Student: The target is an HK97 gp10 family phage protein from Actinomycetes.

Target sequence: MPTYETLPRFAADLDRLTLEQRRKFRQTVAAFVEDLRAGGRFRAGLRVKRVQRATGIYELTWSMGTGPAGRATWQYGPARRPDTPHVIWRRIGTHDILTGP

Starting nanobody, numbered sequentially along the chain: DVQLVESGGGLVQPGGSLRLSCVASGFTFSNYYMGWVRQAPGKGLEWVSEIERNGDTAYADSVKGRFAISRDNAKNTLYLQMNRLKPEDTAVYYCARGELVDDKFTYAGQGTQVTVSS

Tutor: All structures here are modelled, and the effects on binding are predicted from them rather than measured.

Student: The first step makes Y33E, T57W and V101F in the nanobody, one in each CDR loop. What happens?

Tutor: Predicted binding is far weaker. At the start, binder Y33 rests against target R26, T57 grazes target L19, and V101 nestles among target Y4, F10, F25 and W89. The variant cannot be placed reliably. Phenylalanine may overfill that aromatic patch, but any of the edits could be responsible.

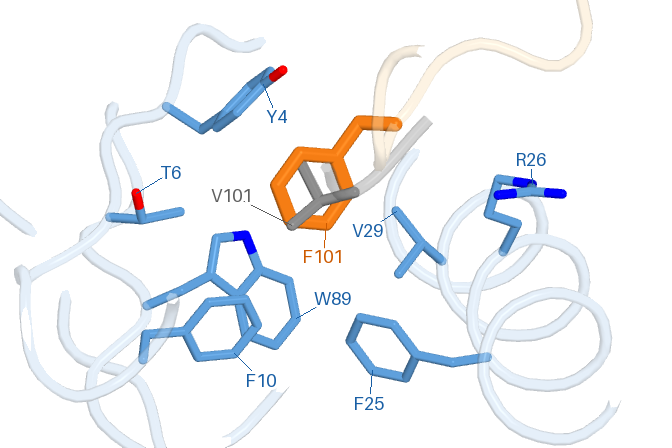
V101F near target Y4, F10, F25 and W89, with the old side chain gray, the new one orange and target residues blue. Each close-up shows one of several predicted models, with close polar atoms joined by dashes; the description keeps to bonds found in a majority of the models.

Student: Back on the starting design, what about R53H in CDR2 with L100I and D102T in CDR3?

Tutor: That ranks far worse. Binder R53 originally forms a salt bridge with target D15 and a hydrogen bond to the A11 backbone, while binder L100 lies against target A11 and L14. Binder D102 makes only marginal contact. No dependable binding mode emerges, perhaps because histidine lacks arginine's reach and steady charge, or because isoleucine branches closer to the backbone than leucine.

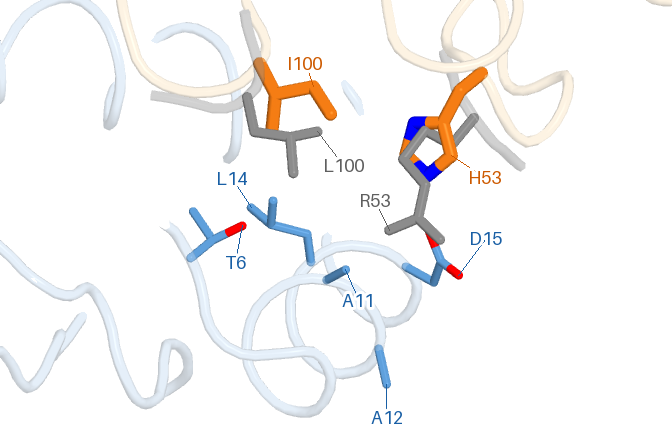
L100I and R53H beside target A11, L14 and D15.

Student: And D102S alone?

Tutor: It is predicted to strengthen binding and becomes the current lead. The aspartate skims target Y4 and R26, and serine only skims R26, but its neighbors gain. The binder's L100 backbone hydrogen-bonds to target R26, V101 reaches target V29, and D103 settles against target R26. A small, neutral residue may let the loop seat better. In exchange, binder E50 loses its salt bridge to target R26, R53 its hydrogen bond to target A11, and D56 its packing with target L19.

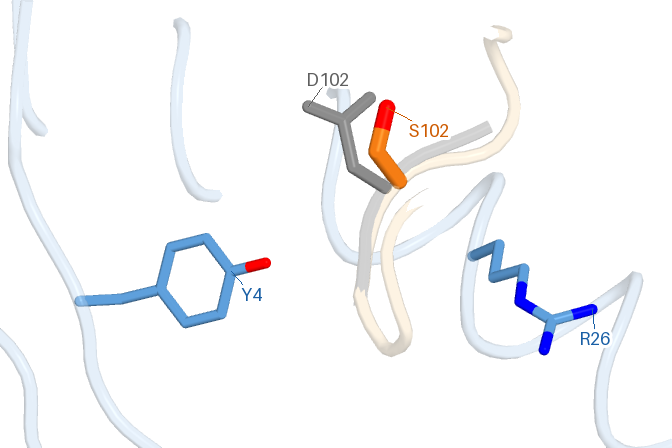
D102S with target Y4 and R26.

Student: Keeping S102, what does Y33Q do in CDR1?

Tutor: Computed binding is about unchanged, so the current lead keeps tyrosine. Glutamine only brushes target R26, whereas the ring lies against it. Binder D103 also loses its packing there, while L100 picks up target T6. The ring seems dispensable in this setting.

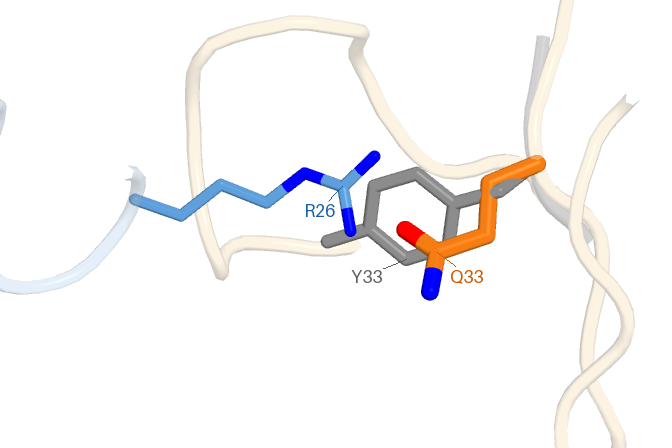
Y33Q next to target R26.

Student: How does K104Y, further along CDR3, fare?

Tutor: It ranks worse. Binder K104 has no consistent contact with the target, and the variant's placement is uncertain, so the contacts don't explain the loss.

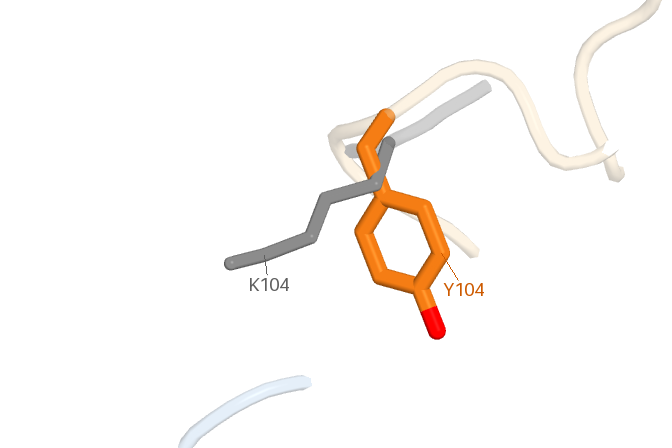
K104Y, with no target residue close enough to be drawn.

Student: What if the binder's new serine is replaced, in S102P?

Tutor: Computed binding drops sharply. Serine hardly meets target R26, yet with proline the complex has no well-defined arrangement. Proline restricts the backbone and removes its amide hydrogen, which may distort the loop carrying binder L100 and V101.

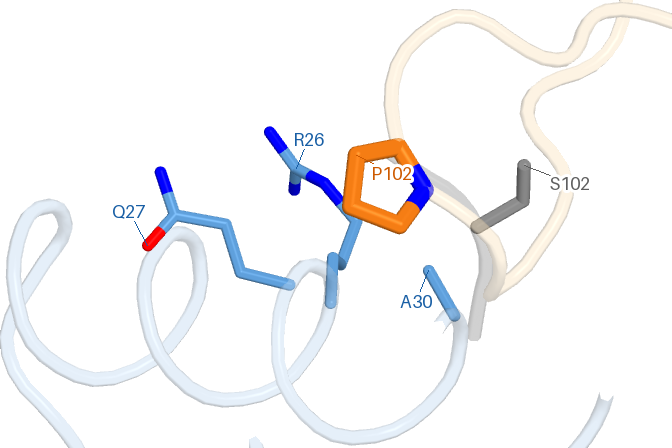
S102P near target R26, Q27 and A30.

Student: And next door in the loop, D103F?

Tutor: This is expected to be a weaker binder. Aspartate lies against target R26, whereas phenylalanine spreads across target R23, R26 and Q27, and binder R53 gains packing with target A11. Those contacts don't account for the decline, and they show that covering more surface need not improve a prediction.

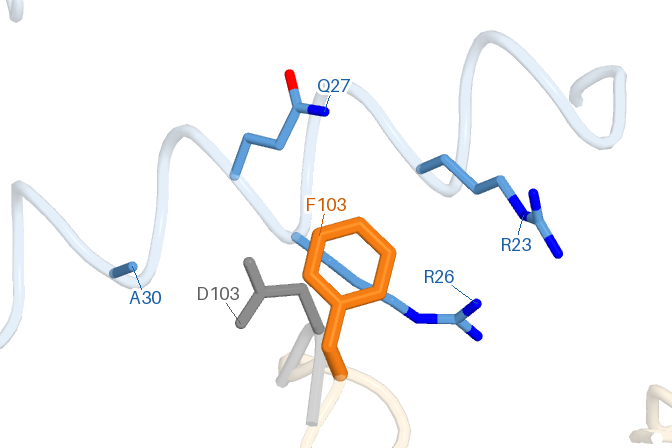
D103F alongside target R23, R26 and Q27.

Student: Suppose the binder takes A58M, L100I and S102W together?

Tutor: It ranks far worse. In the current lead, binder A58 just reaches target L19 and S102 just reaches target R26, while L100 sits against target A11 and L14 and bonds to target R26 through its backbone. The variant finds no convincing fit. Tryptophan may be too bulky for the loop's position, or isoleucine may spoil leucine's fit, but the three edits cannot be separated.

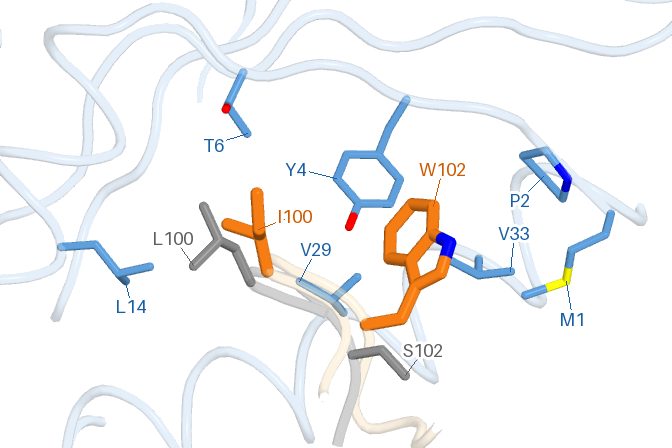
L100I and S102W with target Y4, T6, L14 and V29.

Student: Over in CDR2, what comes of N54D?

Tutor: Predicted binding is weaker. Asparagine hydrogen-bonds to the backbone of target D15, while aspartate forms a salt bridge with target R22 instead. Binder E50 regains its bridge to target R26 and D56 its packing with target L19, but the binder's L100 backbone loses its bond to R26. The new charge pairs may be worth less than the hydrogen bonds given up.

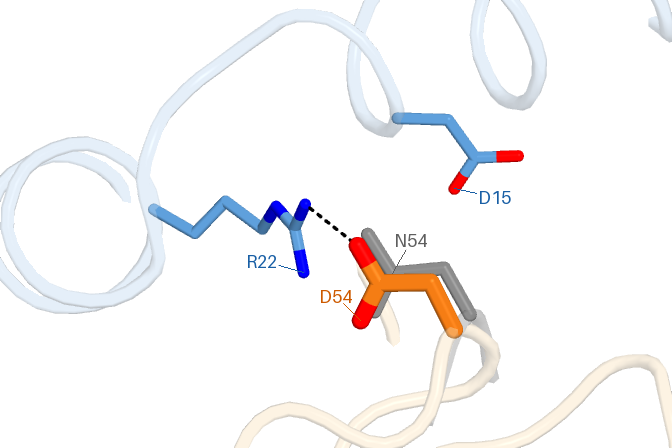
N54D with target D15 and R22.

Student: The next step combines E50Q, at the edge of CDR2, with E99K and D103P in CDR3. How does it rank?

Tutor: Far better, and it becomes the current lead. Binder E50 grazes target L19 and E99 hydrogen-bonds to target Y4, whereas Q50 and K99 merely brush target R26. Binder P103 lies against R26 as the aspartate does. With no new bond to explain the gain, I can only infer that shedding acidic groups lowers the cost of stripping away water, or that proline steadies the loop. No single edit can take the credit.

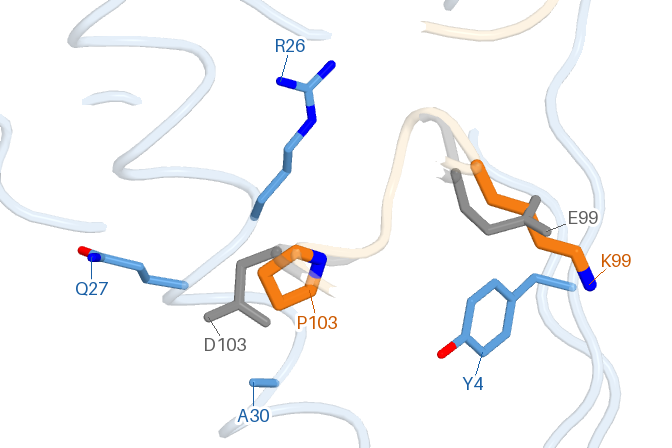
D103P and E99K near target Y4, R26, Q27 and A30.

Student: With Q50, K99, S102 and P103 in place, what do R53I, L100M and S102V do?

Tutor: They are predicted to weaken binding greatly, and the nanobody docks differently. Binder R53 pairs with target D15, but I53 lies against target P78. Position 100 leaves target A11, L14 and R26 for T3 and R80, with a backbone hydrogen bond to target Y4, and binder V102 meets target Y4 and W89. Losing the salt bridge may help unseat the original arrangement, and the replacement contacts apparently don't compensate.

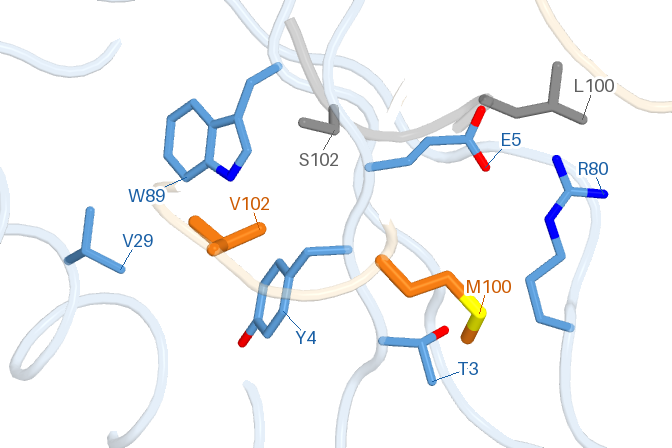
L100M and S102V near target T3, Y4, R80 and W89, with the old binder laid onto the new pose.

Student: How about D56G in CDR2, along with L100I and S102N?

Tutor: Computed binding goes down steeply. Binder D56 rests on target L19 and forms a salt bridge with target R22, and glycine has no side chain for either job. The variant's position is unresolved, so the fate of the contacts at binder 100 and 102 is unknown. This is another loss involving L100I, though again in company with other edits.

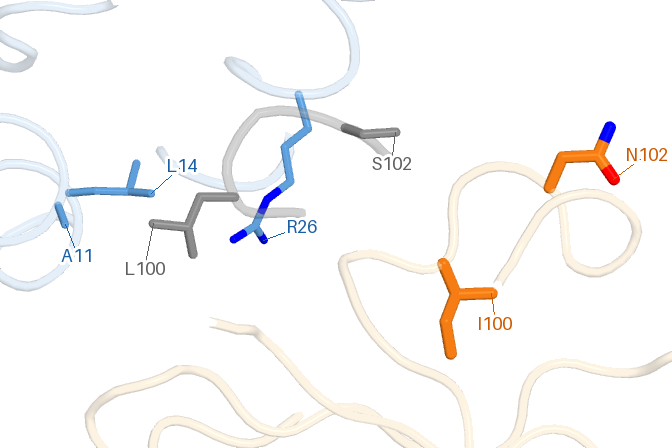
L100I and S102N beside target A11, L14 and R26, with the variant laid onto the earlier design's pose.

Student: What does N54F do on its own?

Tutor: It gives a much weaker predicted binder. In the current lead, binder N54 touches target D15 and hydrogen-bonds to its backbone, while with phenylalanine no clear complex forms. Neither phenylalanine nor the earlier aspartate offers a side-chain hydrogen bond donor, which suggests that asparagine's amide matters here.

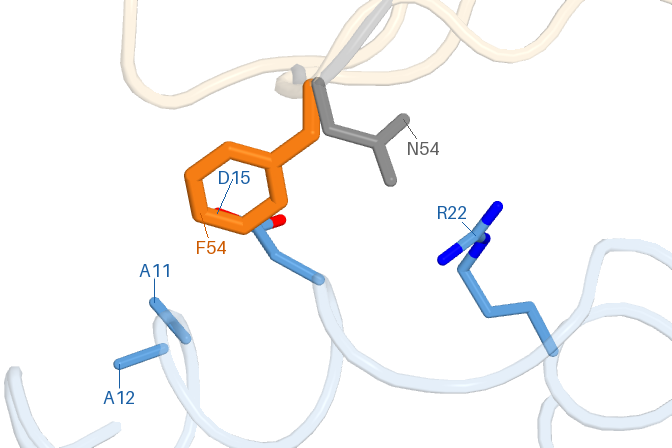
N54F near target A11, A12, D15 and R22, with the variant laid onto the earlier design's pose.

Student: And Y33E combined with R53M and N54Y?

Tutor: That ranks far worse, with no trustworthy placement. The edits affect binder Y33's contact with target R26 and both binder residues that hold target D15. Methionine cannot make arginine's salt bridge, and tyrosine is probably too long to reproduce asparagine's hydrogen bond. A lost grip on D15 is plausible, though the glutamate may contribute too.

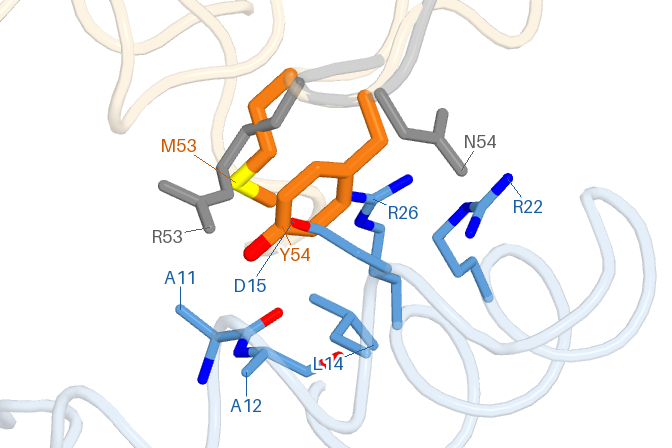
N54Y and R53M around target A11, L14, D15 and R22, with the variant laid onto the earlier design's pose.

Student: What follows from L100Y, S102Y and P103L, all in CDR3?

Tutor: Predicted binding is far weaker. Binder L100 fits against target A11 and L14, S102 skims target R26, and P103 leans on that same arginine. The new contacts are too uncertain to describe. Two large rings may crowd the loop, and removing proline may loosen it.

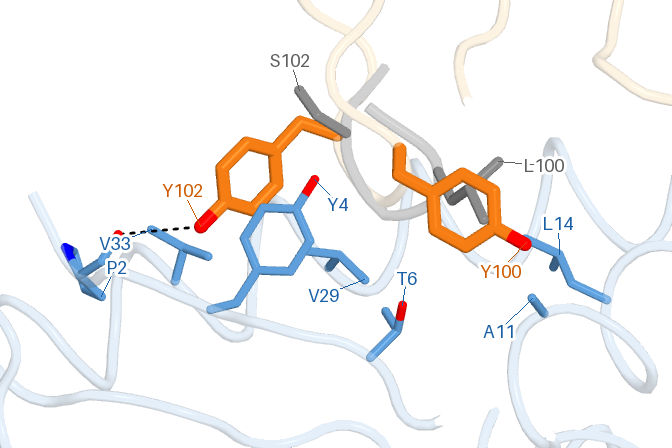
L100Y and S102Y with target Y4, A11, L14 and V29.

Student: Back in CDR2, how does E52Y fare?

Tutor: Computed binding falls a long way. Binder E52 lies against target L19 and R22 and forms salt bridges with both R22 and R26, whereas the tyrosine variant has no settled binding mode. Since this edit stands alone, it is good evidence that the position matters, probably through its negative charge, although the ring's bulk could also hurt.

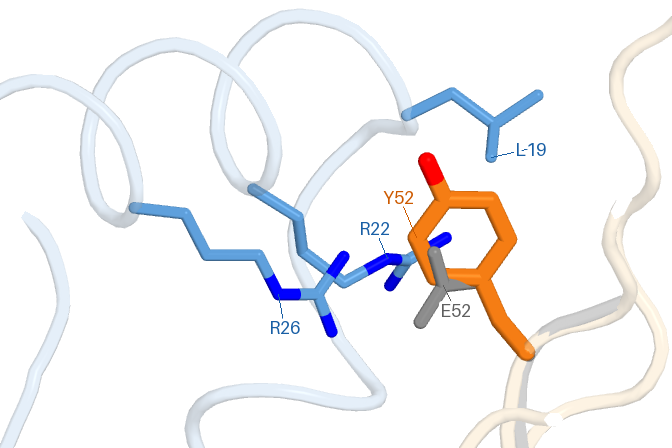
E52Y beside target L19, R22 and R26, with the variant laid onto the earlier design's pose.

Student: What about Y33D, T57S and P103N?

Tutor: This is expected to be a far weaker binder. Binder Y33 and P103 both rest against target R26, T57 only grazes target L19, and the variant cannot be positioned with any certainty. Small polar residues may give up the packing around R26, and an acid near an arginine need not form a salt bridge. The blame cannot be assigned to one edit.

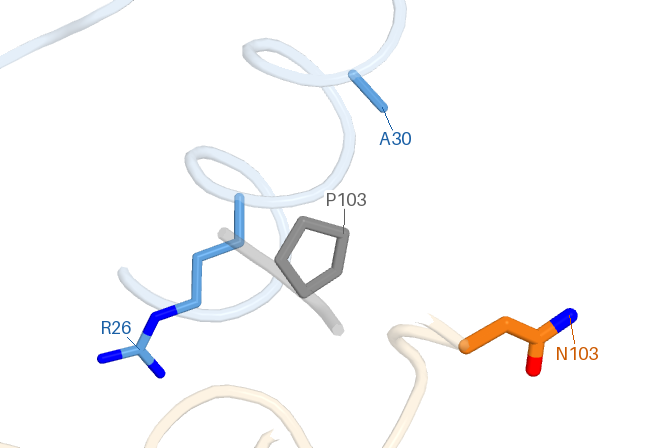
P103N near target R26 and A30, with the variant laid onto the earlier design's pose.

Student: Which design ranks best overall?

Tutor: The one carrying E50Q, E99K, D102S and D103P. It ranks far better than the start, with moderate confidence in its predicted interface.

Final sequence: DVQLVESGGGLVQPGGSLRLSCVASGFTFSNYYMGWVRQAPGKGLEWVSQIERNGDTAYADSVKGRFAISRDNAKNTLYLQMNRLKPEDTAVYYCARGKLVSPKFTYAGQGTQVTVSS

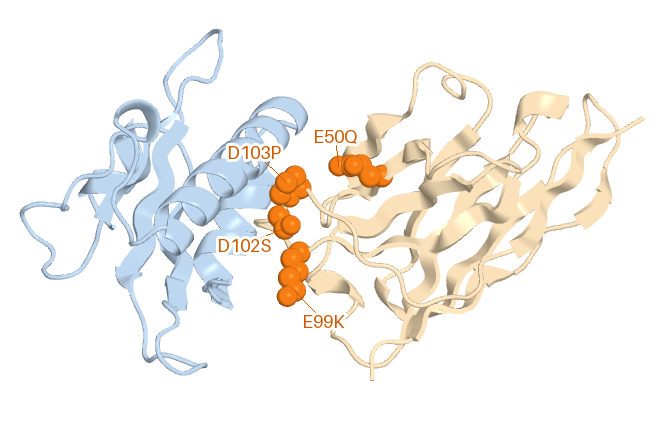
The whole final complex, with the target pale blue, the binder pale orange and the side chains that differ from the start as orange spheres.

Student: So what does this target want from a binder?

Tutor: The predictions favor a polar CDR2 beside a hydrophobic CDR3 tip. In CDR2, that means acids at binder 52 and 56 facing target R22, with E52 also reaching target R26, and arginine at 53 and asparagine at 54 holding target D15. In CDR3, they favor leucine at 100 against target A11 and L14, and valine at 101 among target Y4, F10, F25, V29 and W89. The case is firmest for 52 and 54, since the others change only in combinations.

Around that core, they favor a small serine at binder 102, and Q50, K99 and P103 as a set, while 33 accepts tyrosine or glutamine. They disfavor aromatic replacements at 52, 54, 103 and 104, aspartate at 54 and proline at 102. Combinations that put an acid at 33 or replace L100 also rank far worse. An extra salt bridge or a broader contact is not enough by itself to strengthen predicted binding.